# Mutations in a minibinder against LSm8

The target is the fungal U6 snRNA-associated Sm-like protein LSm8.

Target sequence: MSLLQPYIDLTVLVTTIDGRVLVGKLIGTDQTSNIILQHCSERVFSAEGTEIVPLGLFLLRGDNVCTIGEVDTEKEEATDFTEIRADPLQEAVL

Starting binder sequence: EEKYTLKFFVKNKPVILRLSDGKLVLAESKGEIKKLKEKNYKNYRVKIEEYEDGFDIYLFKKQ

This is the structural model for those sequences.
């Protein structure tokens, strides 16, 4: 059974093997961990600040999934990401 | 002034992580999450701060 089934309908943060950080509502998954995110956005970190890039309905291949966790919506809403300065996430070294 | 590469806020629920052998696993505790993040992000130092019902996870690029 899919590890992701309990996360259906939750807002999740996903990091990818190629270093992207995606946030969206998990609305679909399968046995190979492909996922569909609704209202997906990407967080792009830089020394200039963090940009939120809307992606809409986004399909992510299971072999690109690196980490998934349920977003703490209250803490996320309390954080002004435009004030955060960080280096971009690099490709994961497995 | 330590810079981080990734910060995200996770509720106190299992976190799904991909291991170097390609398998996805559940990590349910601060210690498990740290060990798996360190294994998966070898070029990064991992800091995990626990709060009442969740975790803040920071990755810092190693020198």
């Amino acid at each position: 059974m899919s590890l992701l089934q309990p996360y259906i309908d939750l807002t999740v943060l996903v990091t990818t093997i190629d270093g992207r950080v995606l946030v969206g509502k998990l609305i679909g998954t399968d046995q190979t961990s492909n996922i569909i995110l609704q209202h997906c956005s990407e967080r792009v970190f830089s020394a200039e600040g963090t940009e939120i890039v809307p992606l809409g309905l986004f399909l992510l291949r299971g072999d690109n999934v690196c980490t998934i966790g349920e977003v703490d919506t209250e803490k996320e809403e309390a954080t002004d990401f435009t004030e955060i300065r960080a280096d971009p996430l690099q490709e994961a070294v497995l | 002034e330590e810079k981080y590469t990734l910060k995200f806020f996770v509720k106190n629920k299992p976190v799904i992580l991909r291991l170097s052998d390609g398998k996805l696993v559940l990590a349910e505790s601060k210690g498990e999450i740290k060990k798996l993040k360190e294994k998966n992000y070898k070029n990064y130092r991992v800091k995990i701060e626990e709060y009442e019902d969740g975790f803040d996870i920071y990755l810092f690029k190693k020198q």

All structures and outcomes here are computed predictions, with no affinity measurements behind them.

## The binder's first two strands and the region around Y41

What happens when the starting binder takes R18A and Y41K?

The pair is predicted to be harmful, so the start remains the working design. Binder R18 hydrogen-bonds to the backbone of target G62, V65 and C66, while binder Y41 bonds to target T15 and rests against C66, L89 and A92. Alanine lacks arginine's reach and lysine lacks tyrosine's ring, but the variant cannot be placed reliably enough to confirm either loss.

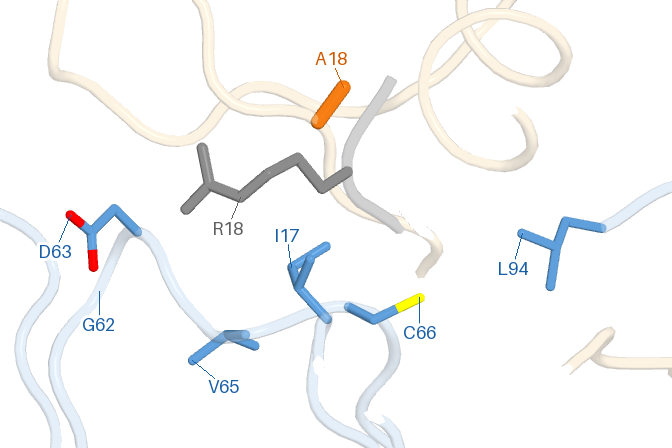
R18A near target G62, V65 and C66, with the old side chain gray, the new one orange and target residues blue. In every panel, a dashed line is a polar contact in that particular model; the text follows the consensus of the predictions, so the two can differ.

How does the binder fare with F9D and Y44F?

This trial is also predicted to be harmful. Binder F9 lies against target K75, E76 and T79, and binder Y44 against target L89. Aspartate may be unwelcome beside the target's acidic D72 and E76, although the new contacts are uncertain.

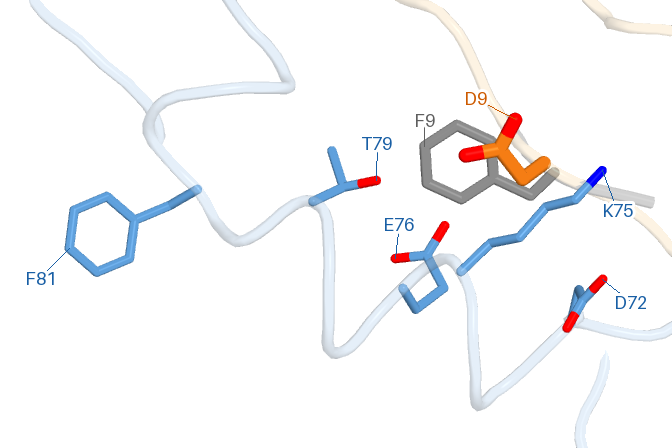
F9D beside target D72, K75, E76 and T79.

What do I16K and R18F do together?

They are predicted to be harmful. Binder I16 sits among target L3, L4 and Y7, a hydrophobic patch that probably disfavors a charge, and phenylalanine cannot make arginine's side-chain hydrogen bonds. With no dependable model of this complex, both explanations are inferences.

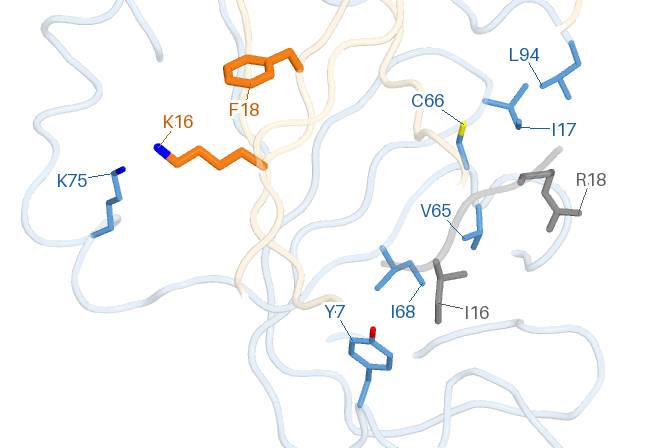
R18F and I16K, overlaid on the earlier design's pose, near target Y7, V65, C66 and I68.

What if Y44F is paired with L24K?

The combination is predicted to be harmful. Binder L24 only grazes target L3, S33, V65 and C66, while Y44F removes a hydroxyl from the ring beside target L89. The variant's placement is unresolved, and the old contacts offer no clear cause.

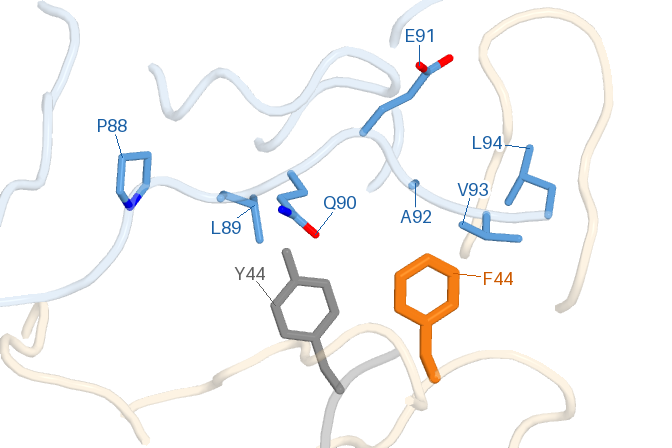
Y44F, overlaid on the earlier design's pose, near target P88, L89 and Q90.

Where do F9E and S20V lead?

Their joint effect is predicted to be harmful. Glutamate, like aspartate earlier, would replace the ring beside target E76 with a like charge. Valine also alters the binder loop touching target L94, and without a trustworthy bound structure neither can be singled out.

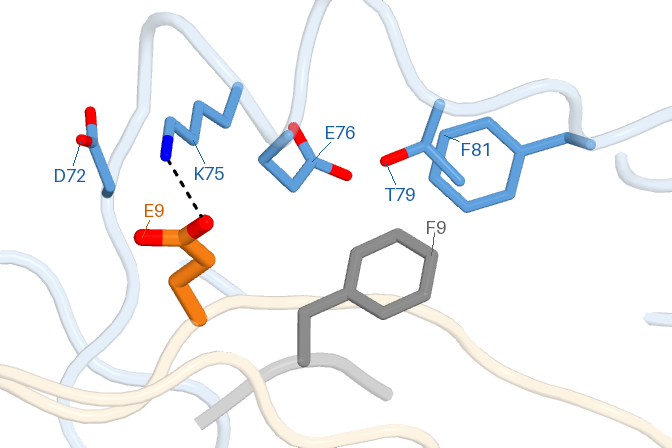
F9E beside target D72, K75 and E76.

Does L6I make a difference?

Yes, it is predicted to be harmful, and the working design is still the start. Binder L6 contacts target F45 and L89. Isoleucine is similarly hydrophobic but branches nearer the backbone, so shape may matter here, though its position in the complex is unclear.

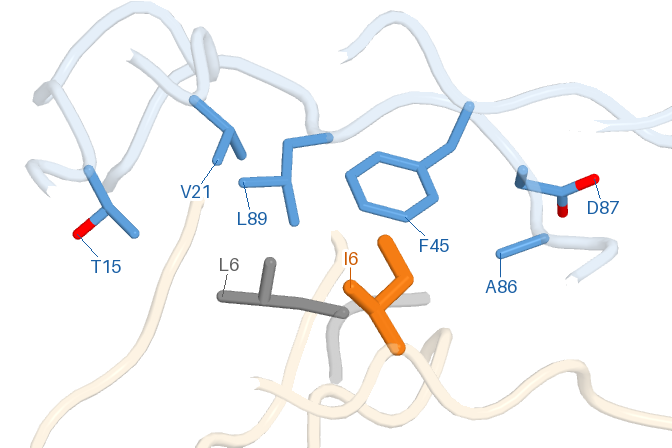
L6I near target V21, F45 and L89.

## The binder's helix and the neighboring strands

What comes of N40L with K42P?

This pair is predicted to be very helpful, and both mutations enter the working design. Binder N40 and K42 only brush the end of the target chain. Now L40 lies against target C66 and forms a backbone hydrogen bond with target V93, while P42 rests on that valine. Binder N43 and Y44 gain contacts with target Q90, although binder K11 loses its salt bridge to target E70. Nonpolar side chains plausibly suit this hydrophobic tail, and proline may steady the binder loop, but the credit belongs to the pair.

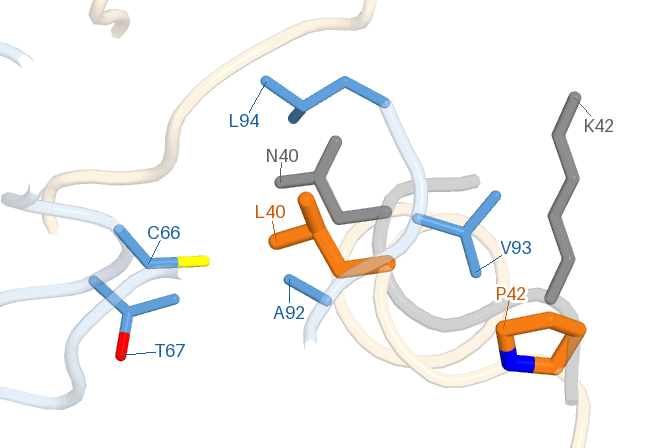
N40L and K42P near target C66, A92, V93 and L94.

How does the new working design respond to F9S and I16K?

These mutations are predicted to be harmful and are dropped. Binder S9 retains the contacts with target D72, K75 and E76 and adds hydrogen bonding to E76. Binder K16 still meets target L3, L4 and Y7. Lost contacts therefore do not explain the result; a charge in that hydrophobic patch, or serine's smaller surface, might.

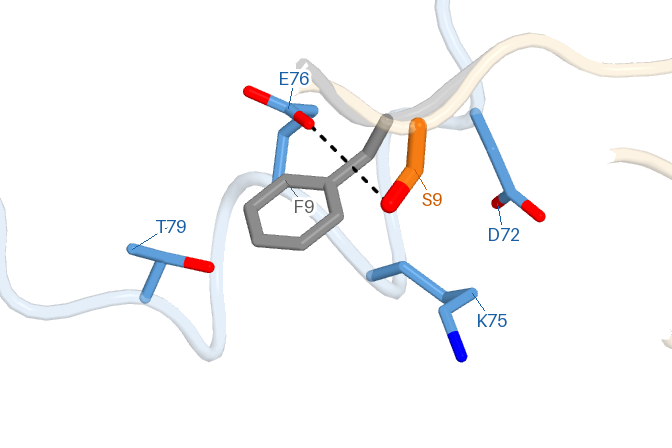
F9S beside target D72, K75 and E76.

What about L40W and Y44T?

Together they are predicted to be very harmful. Binder L40 fits against target C66, and binder Y44 covers target L89 and Q90 while bonding to the backbone of P88 and Q90. Tryptophan may be too bulky and threonine too short, though no reliable arrangement emerges to show it.

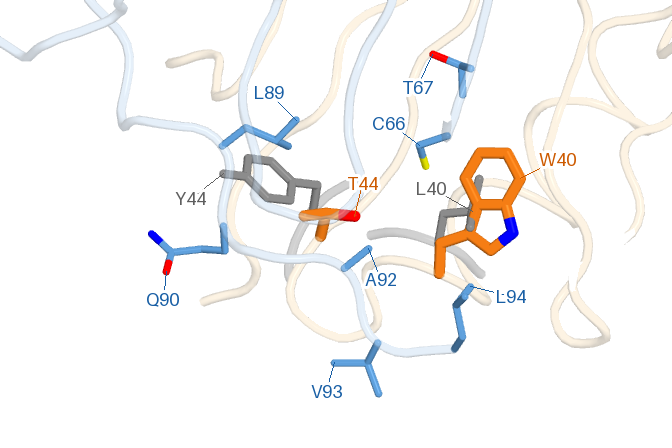
L40W and Y44T near target C66, L89, Q90 and V93.

What is the effect of I16Y with Y41L?

This trial too is predicted to be very harmful, and its bound geometry is uncertain. Tyrosine could crowd target L3, L4 and Y7 where isoleucine fits. Leucine might still touch target L89 and A92, but it has no hydroxyl to offer target T15.

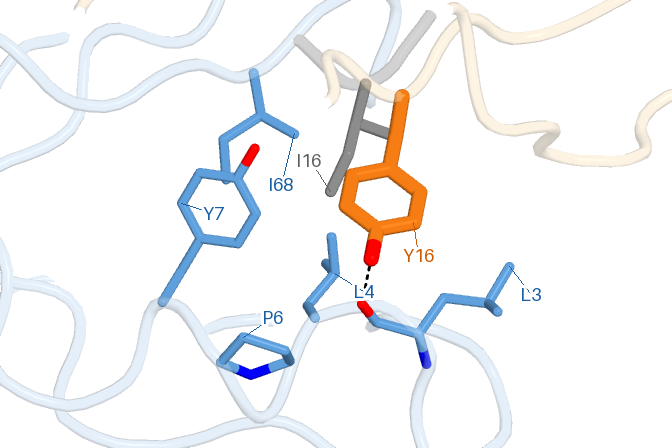
I16Y beside target L3, L4 and Y7.

## The first strand along target E70 to A86

How do Y4L and L26I turn out?

They are predicted to be helpful and are carried forward. Binder Y4 only skims target R85 and A86, whereas the new leucine settles against target I84. Binder I26 keeps its predecessor's contact with target L3. Binder K7 and F9 also gain contact with target F81, suggesting a better seated first strand.

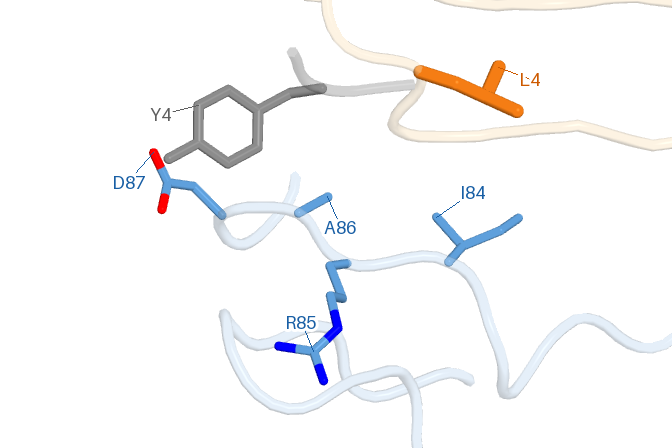
Y4L near target I84, R85 and A86.

What follows from F9Y and K11V?

The pair is predicted to be harmful and is set aside. Binder Y9 adds a hydrogen bond to target T79 but loses contact with F81. Binder V11 keeps the contacts with target E70 and D72, yet removes a positive charge beside those acids. Either change could outweigh the added bond.

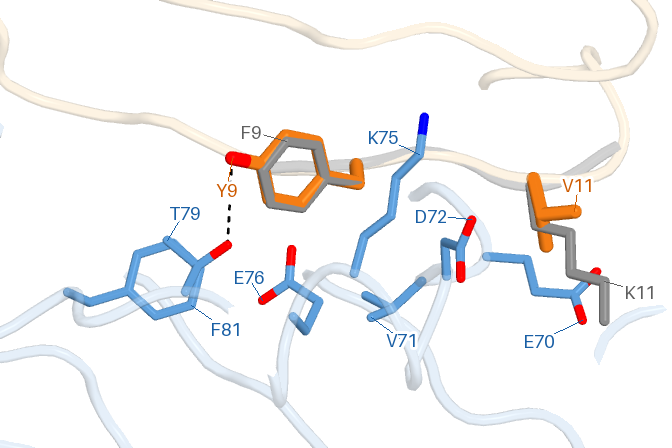
F9Y and K11V near target E70, D72, T79 and F81.

What if L4Y restores the binder's original tyrosine?

On its own, this reversal is predicted to be very harmful. Tyrosine still touches target I84, and binder K61 gains contact with target D87. However, binder T5 leaves target A86, and binder K7 and F9 leave target F81. This isolates the value of leucine, whose smaller size apparently lets the rest of the strand lie close.

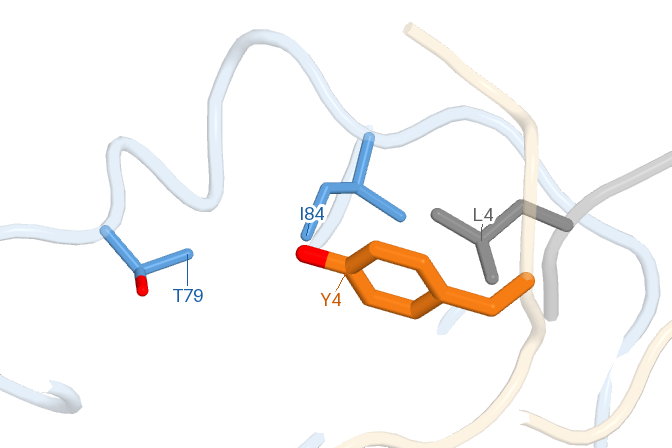
L4Y near target T79 and I84.

## The second strand and the binder's N-terminal segment

What do V10N and L17T bring?

The change is predicted to be very harmful. Binder position 10 hardly meets target E70 either way, but T17 gives up most of leucine's contact with target T67. The first strand also loses contacts with target R43, I84 and A86. Despite a new hydrogen bond from binder K37 to target T67, the polar replacements may unsettle the binder's own packing.

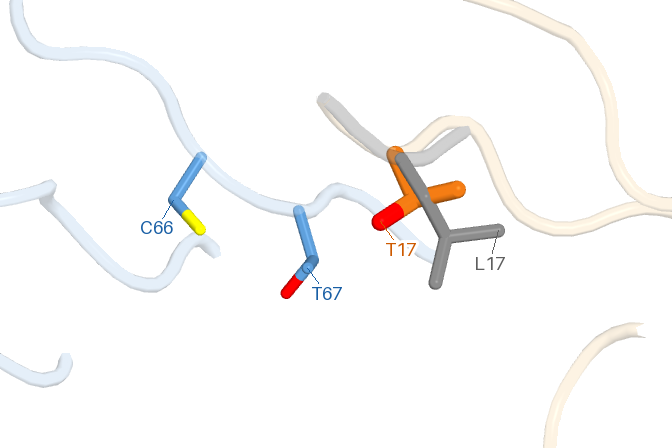
L17T beside target C66 and T67.

How do P14M and R18W compare with the working design?

They are predicted to be very harmful. Binder M14 loses proline's backbone hydrogen bond to target Y7. Binder W18 still bonds to target V65, but no longer bonds to G62 or C66, or lies against C66 and L94. A rigid indole seems a poor substitute for arginine's long, flexible hydrogen-bond donor.

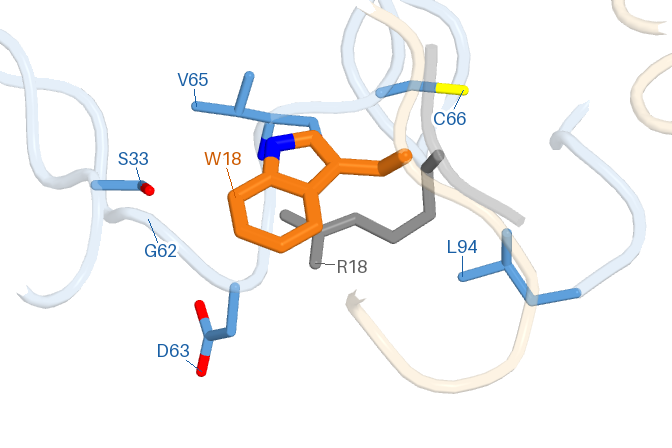
R18W near target G62, V65, C66 and L94.

Does E1G change anything?

It is predicted to be helpful, and it joins the working design. Neither glutamate nor glycine at the binder's first position makes lasting contact with the target, so the contacts do not explain the gain. Removing a negative charge might ease longer-range repulsion from this acidic target.

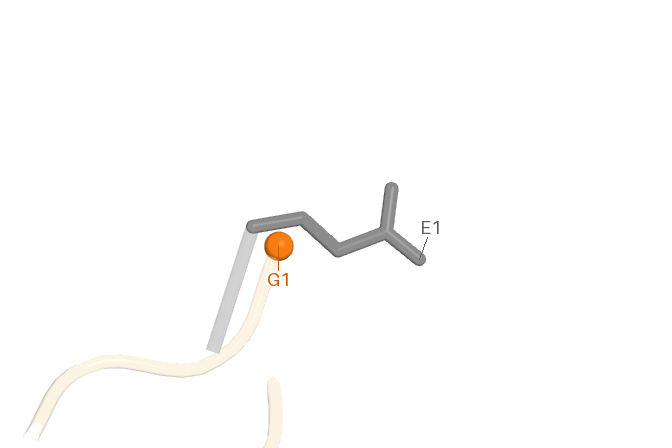
E1G, with no target residue close enough to be drawn.

What results from P14V and R18N?

This pairing is predicted to be very harmful. Binder V14 loses the backbone bond to target Y7. Binder N18 holds on to target V65 and C66 but misses G62 and L94, probably because it is shorter. The first strand also loses touch with target T79 and F81.

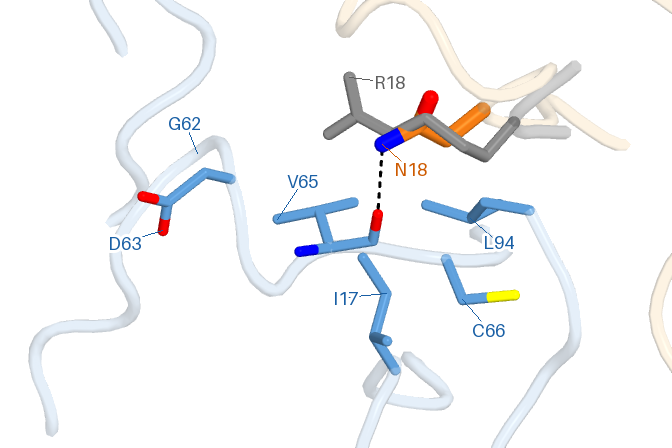
R18N near target G62, V65, C66 and L94.

How does the binder take F8P and I16F?

The two are predicted to be very harmful. Binder P8 trades phenylalanine's contact with target L13 for contacts with D72 and K75, while binder F16 stays in the target's L3, L4 and Y7 patch. Binder positions 8 and 10 now form backbone bonds with target D72 and E70, the usual partners of positions 9 and 11. Proline may thus shift the strand's register, which would fit the lost contacts with target F81, I84 and A86.

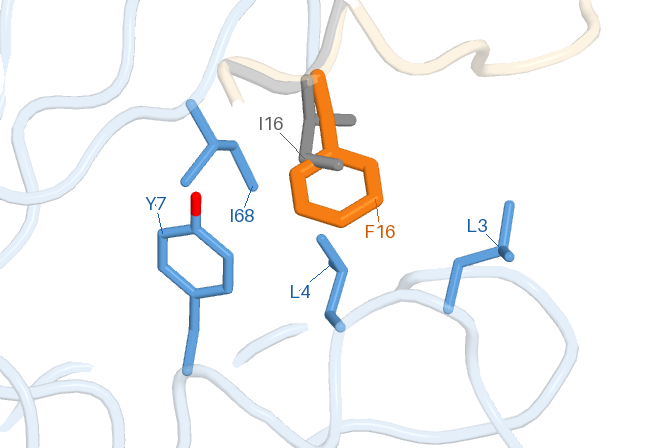
I16F among target L3, L4, Y7 and I68.

What happens with K7T and K11Y?

This trial is predicted to be very harmful, and neither mutation is kept. Binder T7 preserves the backbone bond to target R43 but no longer reaches F81, and binder F9 slips away from target T79 and F81. Binder Y11 retains the contacts with target E70 and D72 but lacks lysine's charge. Both looser packing and weaker charge attraction may contribute.

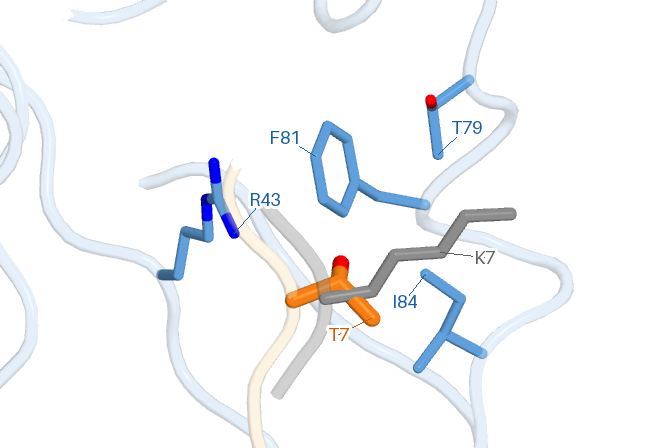
K7T near target R43, T79 and F81.

## The whole interface

The best design overall carries E1G, Y4L, L26I, N40L and K42P, a set predicted to be very helpful relative to the start, and its interface is modelled with confidence.

Final binder sequence: GEKLTLKFFVKNKPVILRLSDGKLVIAESKGEIKKLKEKLYPNYRVKIEEYEDGFDIYLFKKQ

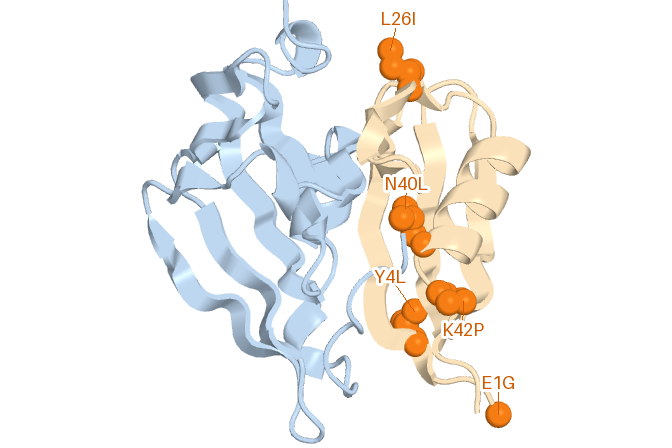
The final complex, with the target pale blue, the binder pale orange and side chains that differ from the start as orange spheres.

What does this target want from a binder?

The predictions favor backbone pairing from binder positions 9, 11, 16 and 18 to target D72, E70, I68 and C66, respectively. Along the binder's first strand, they favor leucine at 4 and 6, K7 and F9 against target F81, and lysine at 11 beside the target's acids. On the second, they favor isoleucine at 16 for the hydrophobic patch and arginine at 18 to reach the backbone of target G62 and V65. For the target's tail, they favor binder L40 and P42, with tyrosines at 41 and 44 supplying both rings and hydrogen bonds. Glycine is preferred to glutamate at binder position 1.

In the binder, the predictions disfavor tyrosine at 4, isoleucine at 6, proline at 8, acids at 9, charge or rings at 16, polar residues at 10 and 17, tryptophan at 40, and the tested replacements of P14 and R18. Only the preferences at 1, 4 and 6 rest on single mutations; the others come from pairs and are less certain.